Mutating a minibinder against HypC

The target is HypC from Betaproteobacteria, a small accessory protein that helps assemble hydrogenases. The site is a mostly nonpolar helix face with charged residues at one end, flanked by the target's N-terminus and parts of its C-terminal region.

Target sequence: MCIGMPMQVTAVEPGHALCEGRGERRRVTTALVGEVAPGDWLLVFLGDARERIDAERASEVNAALDLVLDAMQGQGADGEAGFELPSRMSAEQLRQLAHG

Starting binder, 69 residues in four helices: SSEEVERVLSFLARQMRRYDVNSPEGRRKLIRGIIREGSEEIKRWAWKIFITFAGNPRLLELLMSIILQ

Predicted complex (target, then binder):
């Protein structure tokens, strides 16, 4: 399983790019996205760049990844421990699905 | 840990490939699949992640872009 990670190009090589993102550095293949330049943002899955994205998109994906980590650590948006339910489903509907 | 994150998101991705996350019926089937098929620890995290993101169409699109490749 691979997860899409926003990474910024720091240097370019033939067919590859050196990238940094989320505290990691990777040498990624660029065949699927074509020519890249330092400063470009890429959505990277393992060692492959699969999508060229802009800085705003990279910021959005990073915020989503942070939200995943927050959910897994048991922290709510307000720092309270426990599960918060989406406002679109009632607690009874969710409880029924959990038991069903 | 990053290994636990990958296991949970891999499980969630498998569920999201089986059901139409863009329809209410598909989302209900996906939630039932998470509850029925996950280990206790994995299904709790996958459940929290999906519920967190399913309440907002933009967030759901972002989640799909991260894990469905």
């Amino acid at each position: 399983m691979c997860i899409g990670m926003p990474m910024q190009v720091t240097a370019v090589e033939p067919g590859h790019a050196l990238c940094e993102g989320r505290g990691e550095r990777r040498r990624v293949t660029t065949a699927l996205v074509g020519e890249v330049a330092p400063g470009d943002w890429l959505l990277v899955f393992l060692g492959d760049a699969r999508e060229r994205i802009d800085a705003e998109r990279a910021s959005e994906v990073n915020a989503a990844l942070d939200l995943v980590l927050d959910a897994m650590q048991g922290q709510g948006a307000d720092g309270e421990a426990g599960f918060e339910l989406p406002s679109r489903m009632s607690a009874e509907q969710l409880r029924q699905l959990a038991h069903g | 840990s990053s290994e636990e994150v990958e296991r949970v998101l891999s499980f969630l991705a498998r569920q999201m490939r089986r059901y139409d996350v863009n329809s209410p019926e598909g989302r209900r089937k996906l939630i039932r699949g998470i509850i029925r098929e996950g280990s206790e620890e994995i299904k709790r995290w996958a459940w929290k992640i999906f519920i967190t993101f399913a309440g907002n169409p933009r967030l759901l699109e972002l989640l799909m872009s991260i894990i469905l490749q």

Every structure and binding outcome here is computed, with no affinity measurement behind it. Each design is made from the running best and compared with it, beginning with the starting binder.

1. The I51->E variant is built from the running best and is predicted to be the weaker binder. Binder I51, on helix 3, has no consistent contact with the target, and the glutamate variant cannot be placed reliably. The mutation puts a charge where a nonpolar side chain was, but the contacts do not explain the loss.

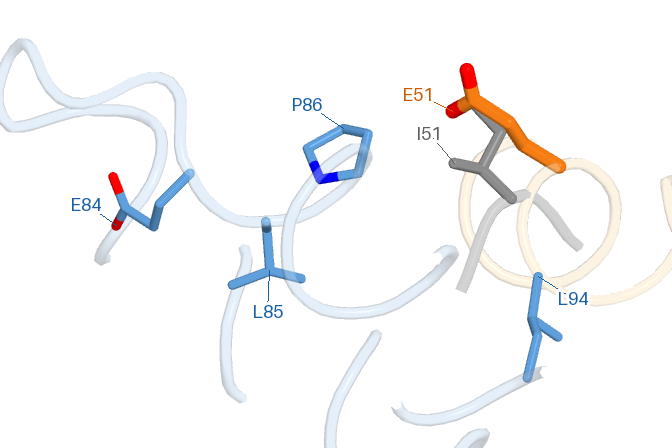
I51->E with target E84, L85, P86 and L94; close-ups show the old side chain in gray, the new one in orange and target residues in blue. Here and below, any dashes link polar atoms that lie close in one sampled model; the text counts only contacts that most of the models share.

2. On this prediction, L62->Y would make binding weaker. Binder L62 sits on helix 4, against E60, V61 and A64 of the target helix. With tyrosine, the binding arrangement becomes uncertain. A plausible reading is that a rigid ring tipped with a hydroxyl needs more room than these closely approaching helices leave.

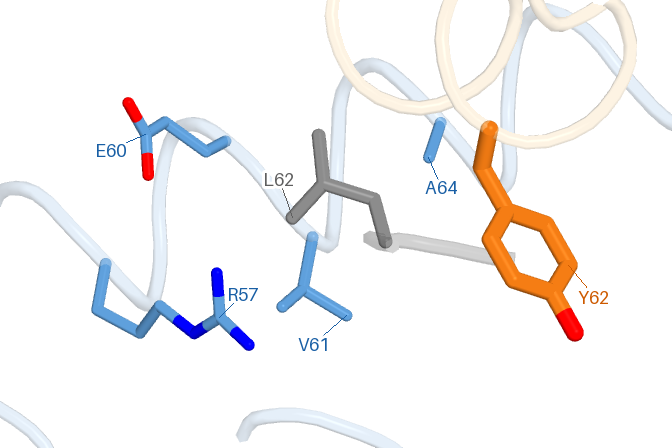
L62->Y, laid onto the earlier design's pose, with target R57, E60, V61 and A64.

3. Variant L59->F behaves as a badly compromised binder in the prediction. Binder L59, also on helix 4, only grazes target L67, and the phenylalanine variant has no well-defined position on the target. A light contact need not mean spare space: the ring may crowd the target helix or the binder's own core.

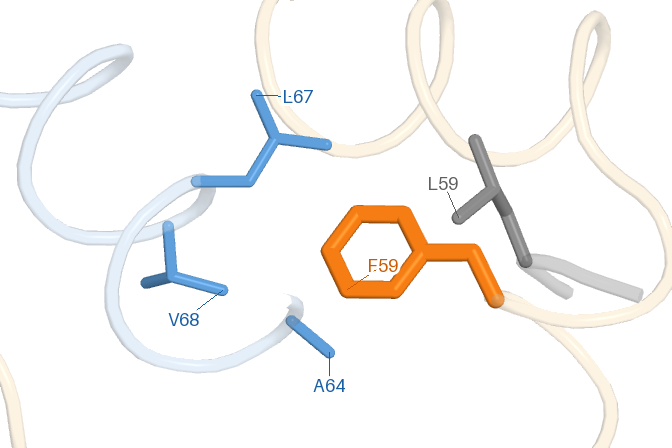
L59->F, laid onto the earlier design's pose, with target A64, L67 and V68.

4. For V8->Y, the predicted verdict is a large loss. Binder V8, on helix 1, rests against target M72, a flexible, nonpolar side chain that binder V5, W45 and I49 also touch. No dependable complex emerges with tyrosine, which is probably too bulky for this shared cluster.

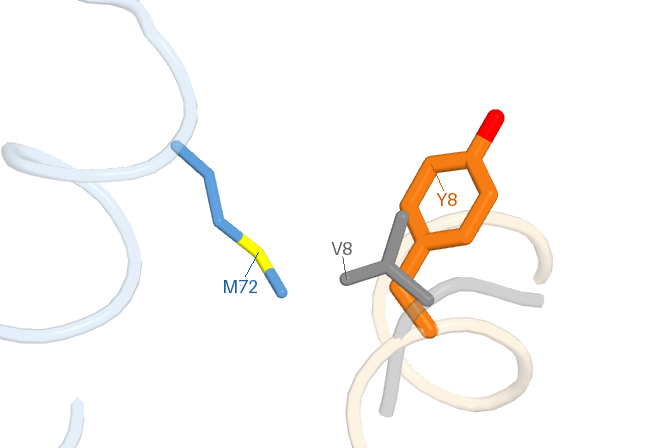
V8->Y with target M72.

5. With E61->H in place, predicted binding is weaker than for the running best. Binder E61, on helix 4, forms a salt bridge with target R57. The variant's placement is uncertain, but histidine is mostly uncharged at neutral pH, so losing that charge pairing is the likely cost.

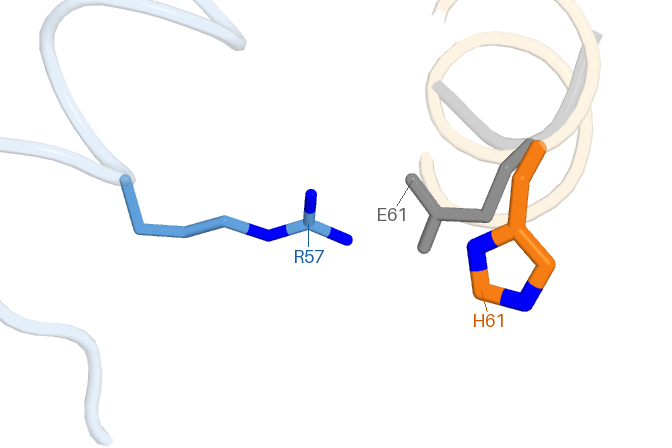
E61->H with target R57.

6. In this binder, R58->P sharply reduces predicted binding. Binder R58, on helix 4, makes a salt bridge with target E60 while lying near the like charge of target R57. Proline would remove the attraction along with the repulsion, and its ring may distort the local backbone. The variant gives no trustworthy arrangement from which to separate these effects.

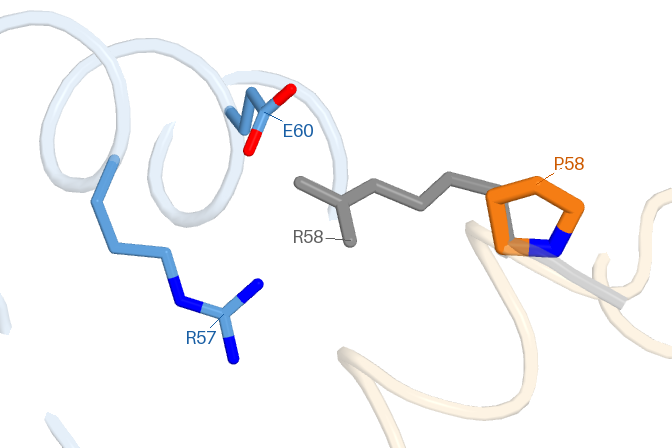
R58->P, laid onto the earlier design's pose, with target R57 and E60.

7. Built from the running best, the E6->W variant is predicted to be much the weaker binder. Binder E6, on helix 1, brushes target M1 and I3. Those neighbours are nonpolar, yet the tryptophan variant finds no clear way to sit on the target. Such faint contacts explain little, though the large indole may get in the way of the target's N-terminus.

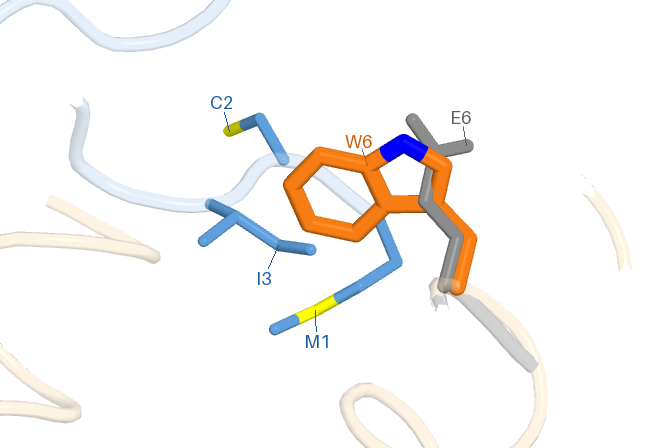
E6->W, laid onto the earlier design's pose, with target M1, C2 and I3.

8. By this prediction, L9->S would make binding far weaker. Binder L9, on helix 1, lies against both target I3 and V68, linking the target's N-terminus to its helix. The serine variant cannot be positioned with confidence. A short, polar side chain presumably leaves a gap where leucine buries nonpolar surface.

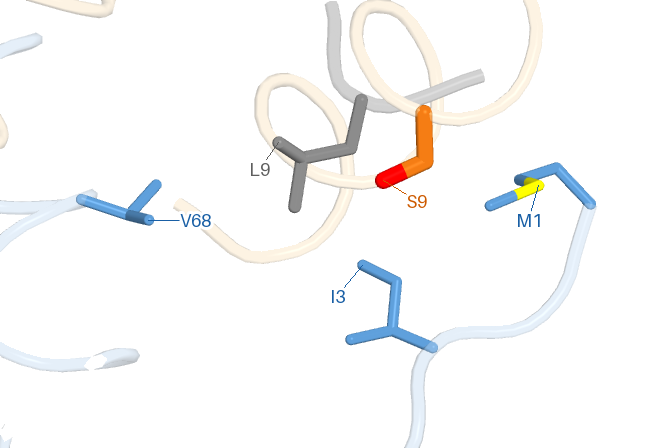
L9->S, laid onto the earlier design's pose, with target M1, I3 and V68.

9. Variant L62->I is computed to be a greatly improved binder. Isoleucine keeps leucine's contacts with target E60 and V61 but gives up the one with A64. Elsewhere on helix 4, binder L59 now packs against target L67, and binder I66 against target G4. Isoleucine has the same size as leucine but branches nearer the backbone, which may let the whole helix seat better. This design becomes the running best.

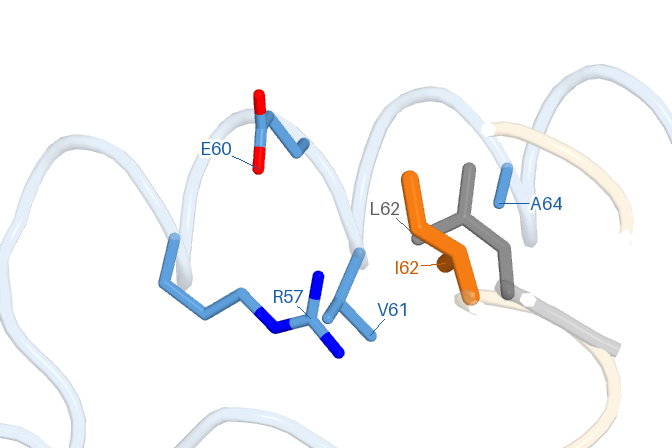
L62->I with target R57, E60, V61 and A64.

10. For W47->L, the predicted verdict is a gain. In the running best, binder W47 on helix 3 leans on target P86 and L97, whereas leucine makes no lasting target contact in this design. Contacts alone do not explain the gain; perhaps the smaller side chain accommodates the target's C-terminal region more easily. The mutation is carried forward with L62->I.

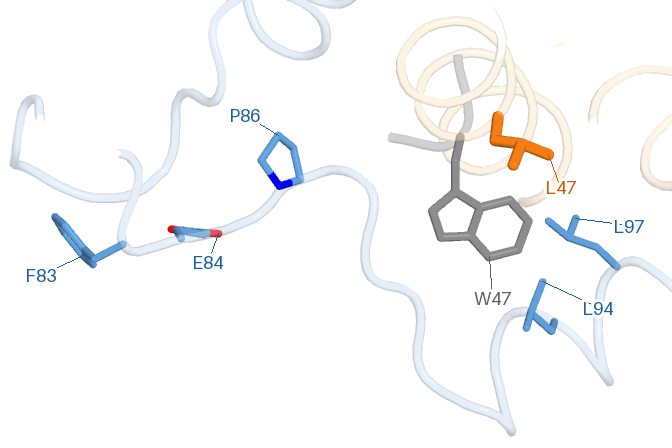
W47->L with target F83, E84, P86, L94 and L97.

11. With S65->D in place, modelled binding is far weaker than for the running best. Binder S65, on helix 4, hydrogen bonds to target R57. Aspartate could in principle pair with that arginine, but the variant yields no reliable complex. The spot may need a small neutral group, especially with negatively charged binder E61 one turn away.

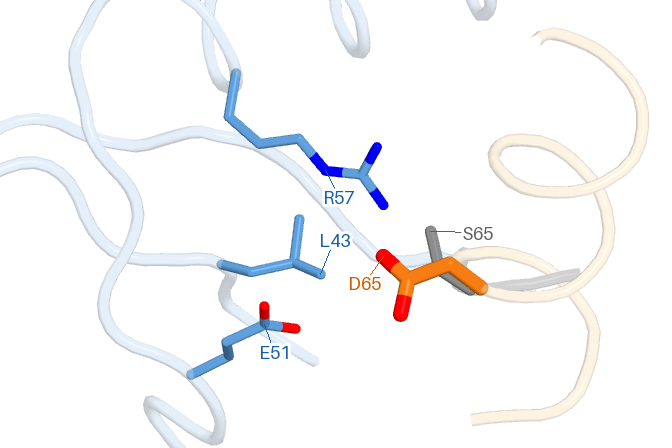
S65->D, laid onto the earlier design's pose, with target L43, E51 and R57.

12. In this binder, F53->V greatly reduces predicted binding. Binder F53, on helix 3, covers target A64, L67 and V68, while valine only just reaches L67. Binder V5 picks up target L69, but binder W45 loses its hydrogen bond to the backbone of target M72. The ring's reach and broad face seem necessary to fill the middle of the site.

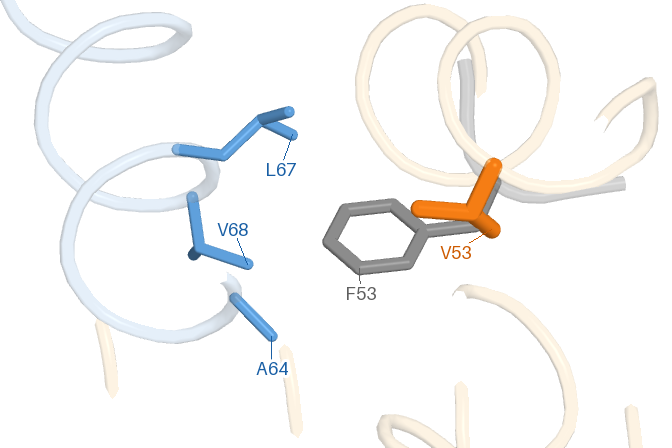
F53->V with target A64, L67 and V68.

13. The I51->E variant, now built from a running best carrying L62->I + W47->L, is predicted to be the stronger binder. Here binder I51 touches target L97. With glutamate, the binder shifts on the target, and E51 lies against target S87, hydrogen bonding to both its backbone and its side chain. A carboxylate suits a loop offering amide and hydroxyl donors. Since the same mutation loses in design 1, its benefit apparently depends on one or both intervening mutations. It joins the running best.

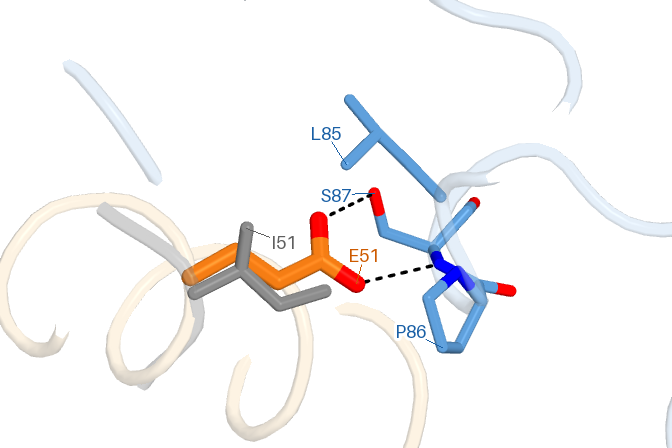
I51->E, with the old binder laid onto the new pose, alongside target L85, P86 and S87.

14. On this prediction, L63->Q would make binding much weaker. Binder L63, on helix 4, has only glancing contact with target V68, and the glutamine variant's position is unresolved. That contact hardly accounts for so large a loss, so leucine may instead be supporting the binder's own hydrophobic core.

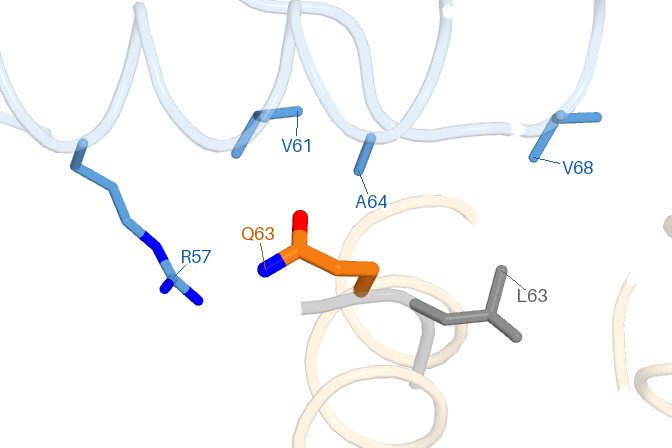
L63->Q, laid onto the earlier design's pose, with target R57, V61, A64 and V68.

15. Variant R44->L behaves in the prediction as roughly equivalent to the running best. Binder R44, on helix 3, hydrogen bonds to the backbone of target S87 and M89, while leucine holds no regular contact. Those bonds may bring little net benefit, since water can also satisfy a loop backbone. The running best keeps arginine.

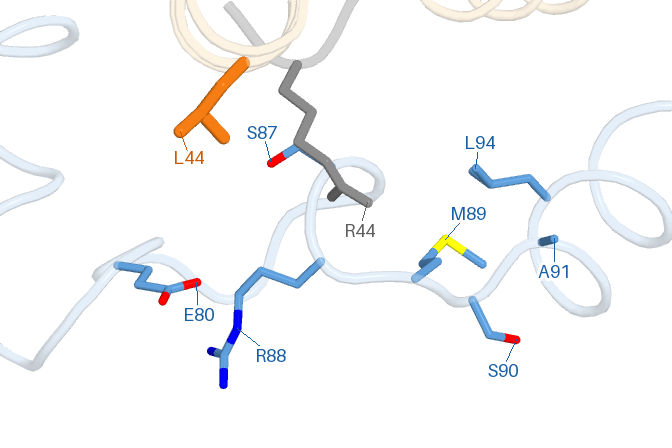
R44->L with target residues including S87, R88, M89 and S90.

16. For A13->L, the computed verdict is a loss. Binder A13, on helix 1, skims target M1, and leucine skims target I3 instead. Binder L68 gains a backbone hydrogen bond with target C2 and packing against target F45 and R50, while binder Q69 loses its contact with F45. The larger side chain seems to rearrange the binder's tail, and the added contacts do not amount to a better fit.

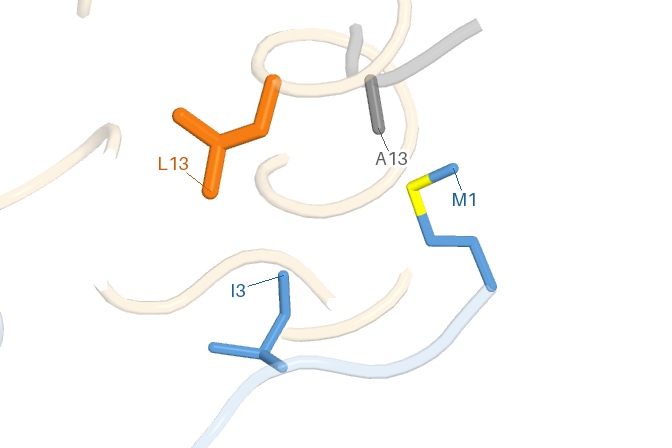
A13->L with target M1 and I3.

17. With I67->A in place, binding is expected to be weaker than for the running best. Binder I67, on helix 4, rests on target M1, a contact alanine does not maintain. The binder shifts and its I66 meets target L43, apparently too little to make up for the lost nonpolar cover on the methionine.

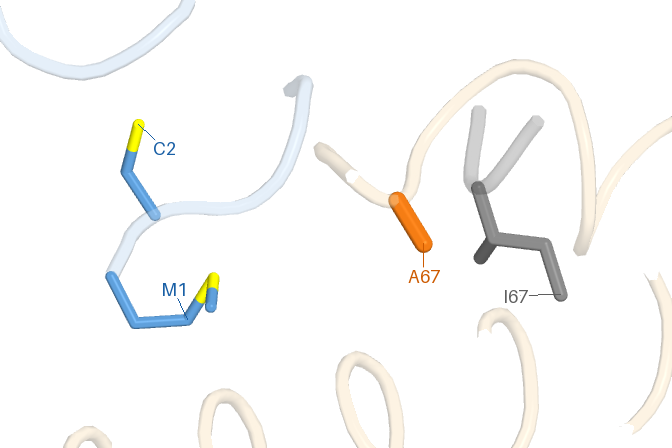
I67->A with target M1 and C2.

18. In this binder, V8->I reduces predicted binding. Isoleucine still touches target M72, but binder W45 loses its hydrogen bond to that residue's backbone, and binder I67 loses target M1. Together with tyrosine in design 4, this suggests that position 8 is tight enough for even one extra carbon to unsettle other contacts.

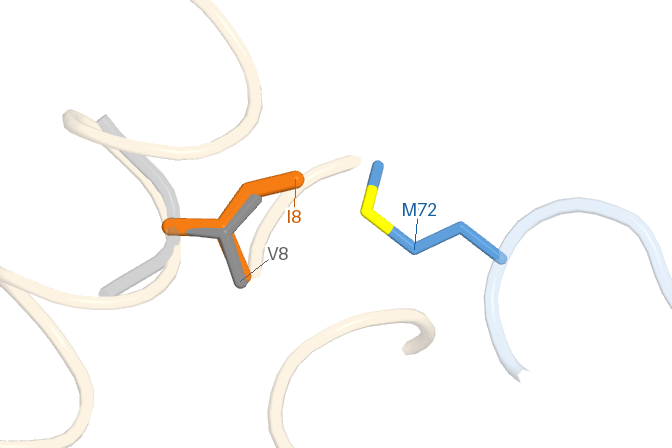
V8->I with target M72.

19. Built from the running best, the I35->T variant is predicted to bind about equally well. Binder I35, on helix 2, lies against target L94 and A98, and the smaller, more polar threonine keeps neither contact. This patch probably contributes little, and the running best retains isoleucine.

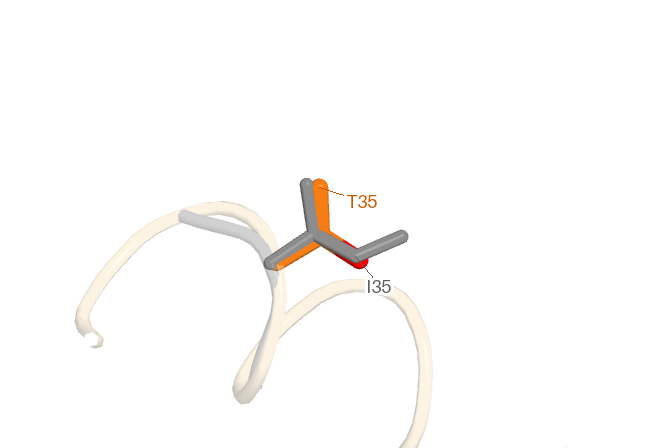
I35->T, with the old binder laid onto the new pose and no target residue close enough to draw.

The overall best is design 13, carrying W47->L + I51->E + L62->I. It is predicted to bind far better than the starting binder, and its interface is modelled with confidence. In this complex, binder L47 does reach target P86 and S87, on the loop that binder E51 holds.

Final sequence: SSEEVERVLSFLARQMRRYDVNSPEGRRKLIRGIIREGSEEIKRWALKIFETFAGNPRLLEILMSIILQ

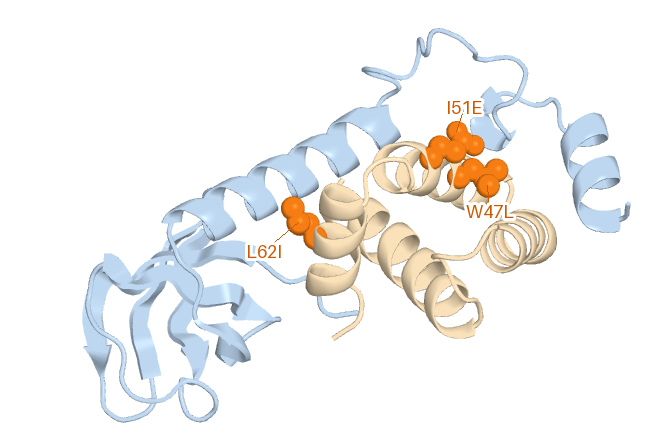
The whole final complex, with the target in pale blue, the binder in pale orange and side chains that differ from the start as orange spheres.

For this target, the predictions favor a closely fitted nonpolar centre. That means a broad ring at binder position 53 over target A64, L67 and V68, leucine at 9 between target I3 and V68, a small valine at 8 beside target M72, and isoleucine at 67 against target M1. At binder position 62, facing target E60 and V61, isoleucine is strongly preferred to leucine.

Around that centre, they favor specific polar partners: binder E61 and a neutral S65 for target R57, and binder R58 for target E60. Leucine is preferred to tryptophan at binder position 47, and glutamate at 51 suits target S87 with binder L47 and I62 present. The contacts of binder I35 and R44 appear dispensable, at least individually. On the binder, the predictions argue against extra bulk at 6, 8, 13, 59 and 62, smaller side chains at 53 and 67, polar replacements at 9 and 63, proline at 58, histidine at 61 and aspartate at 65.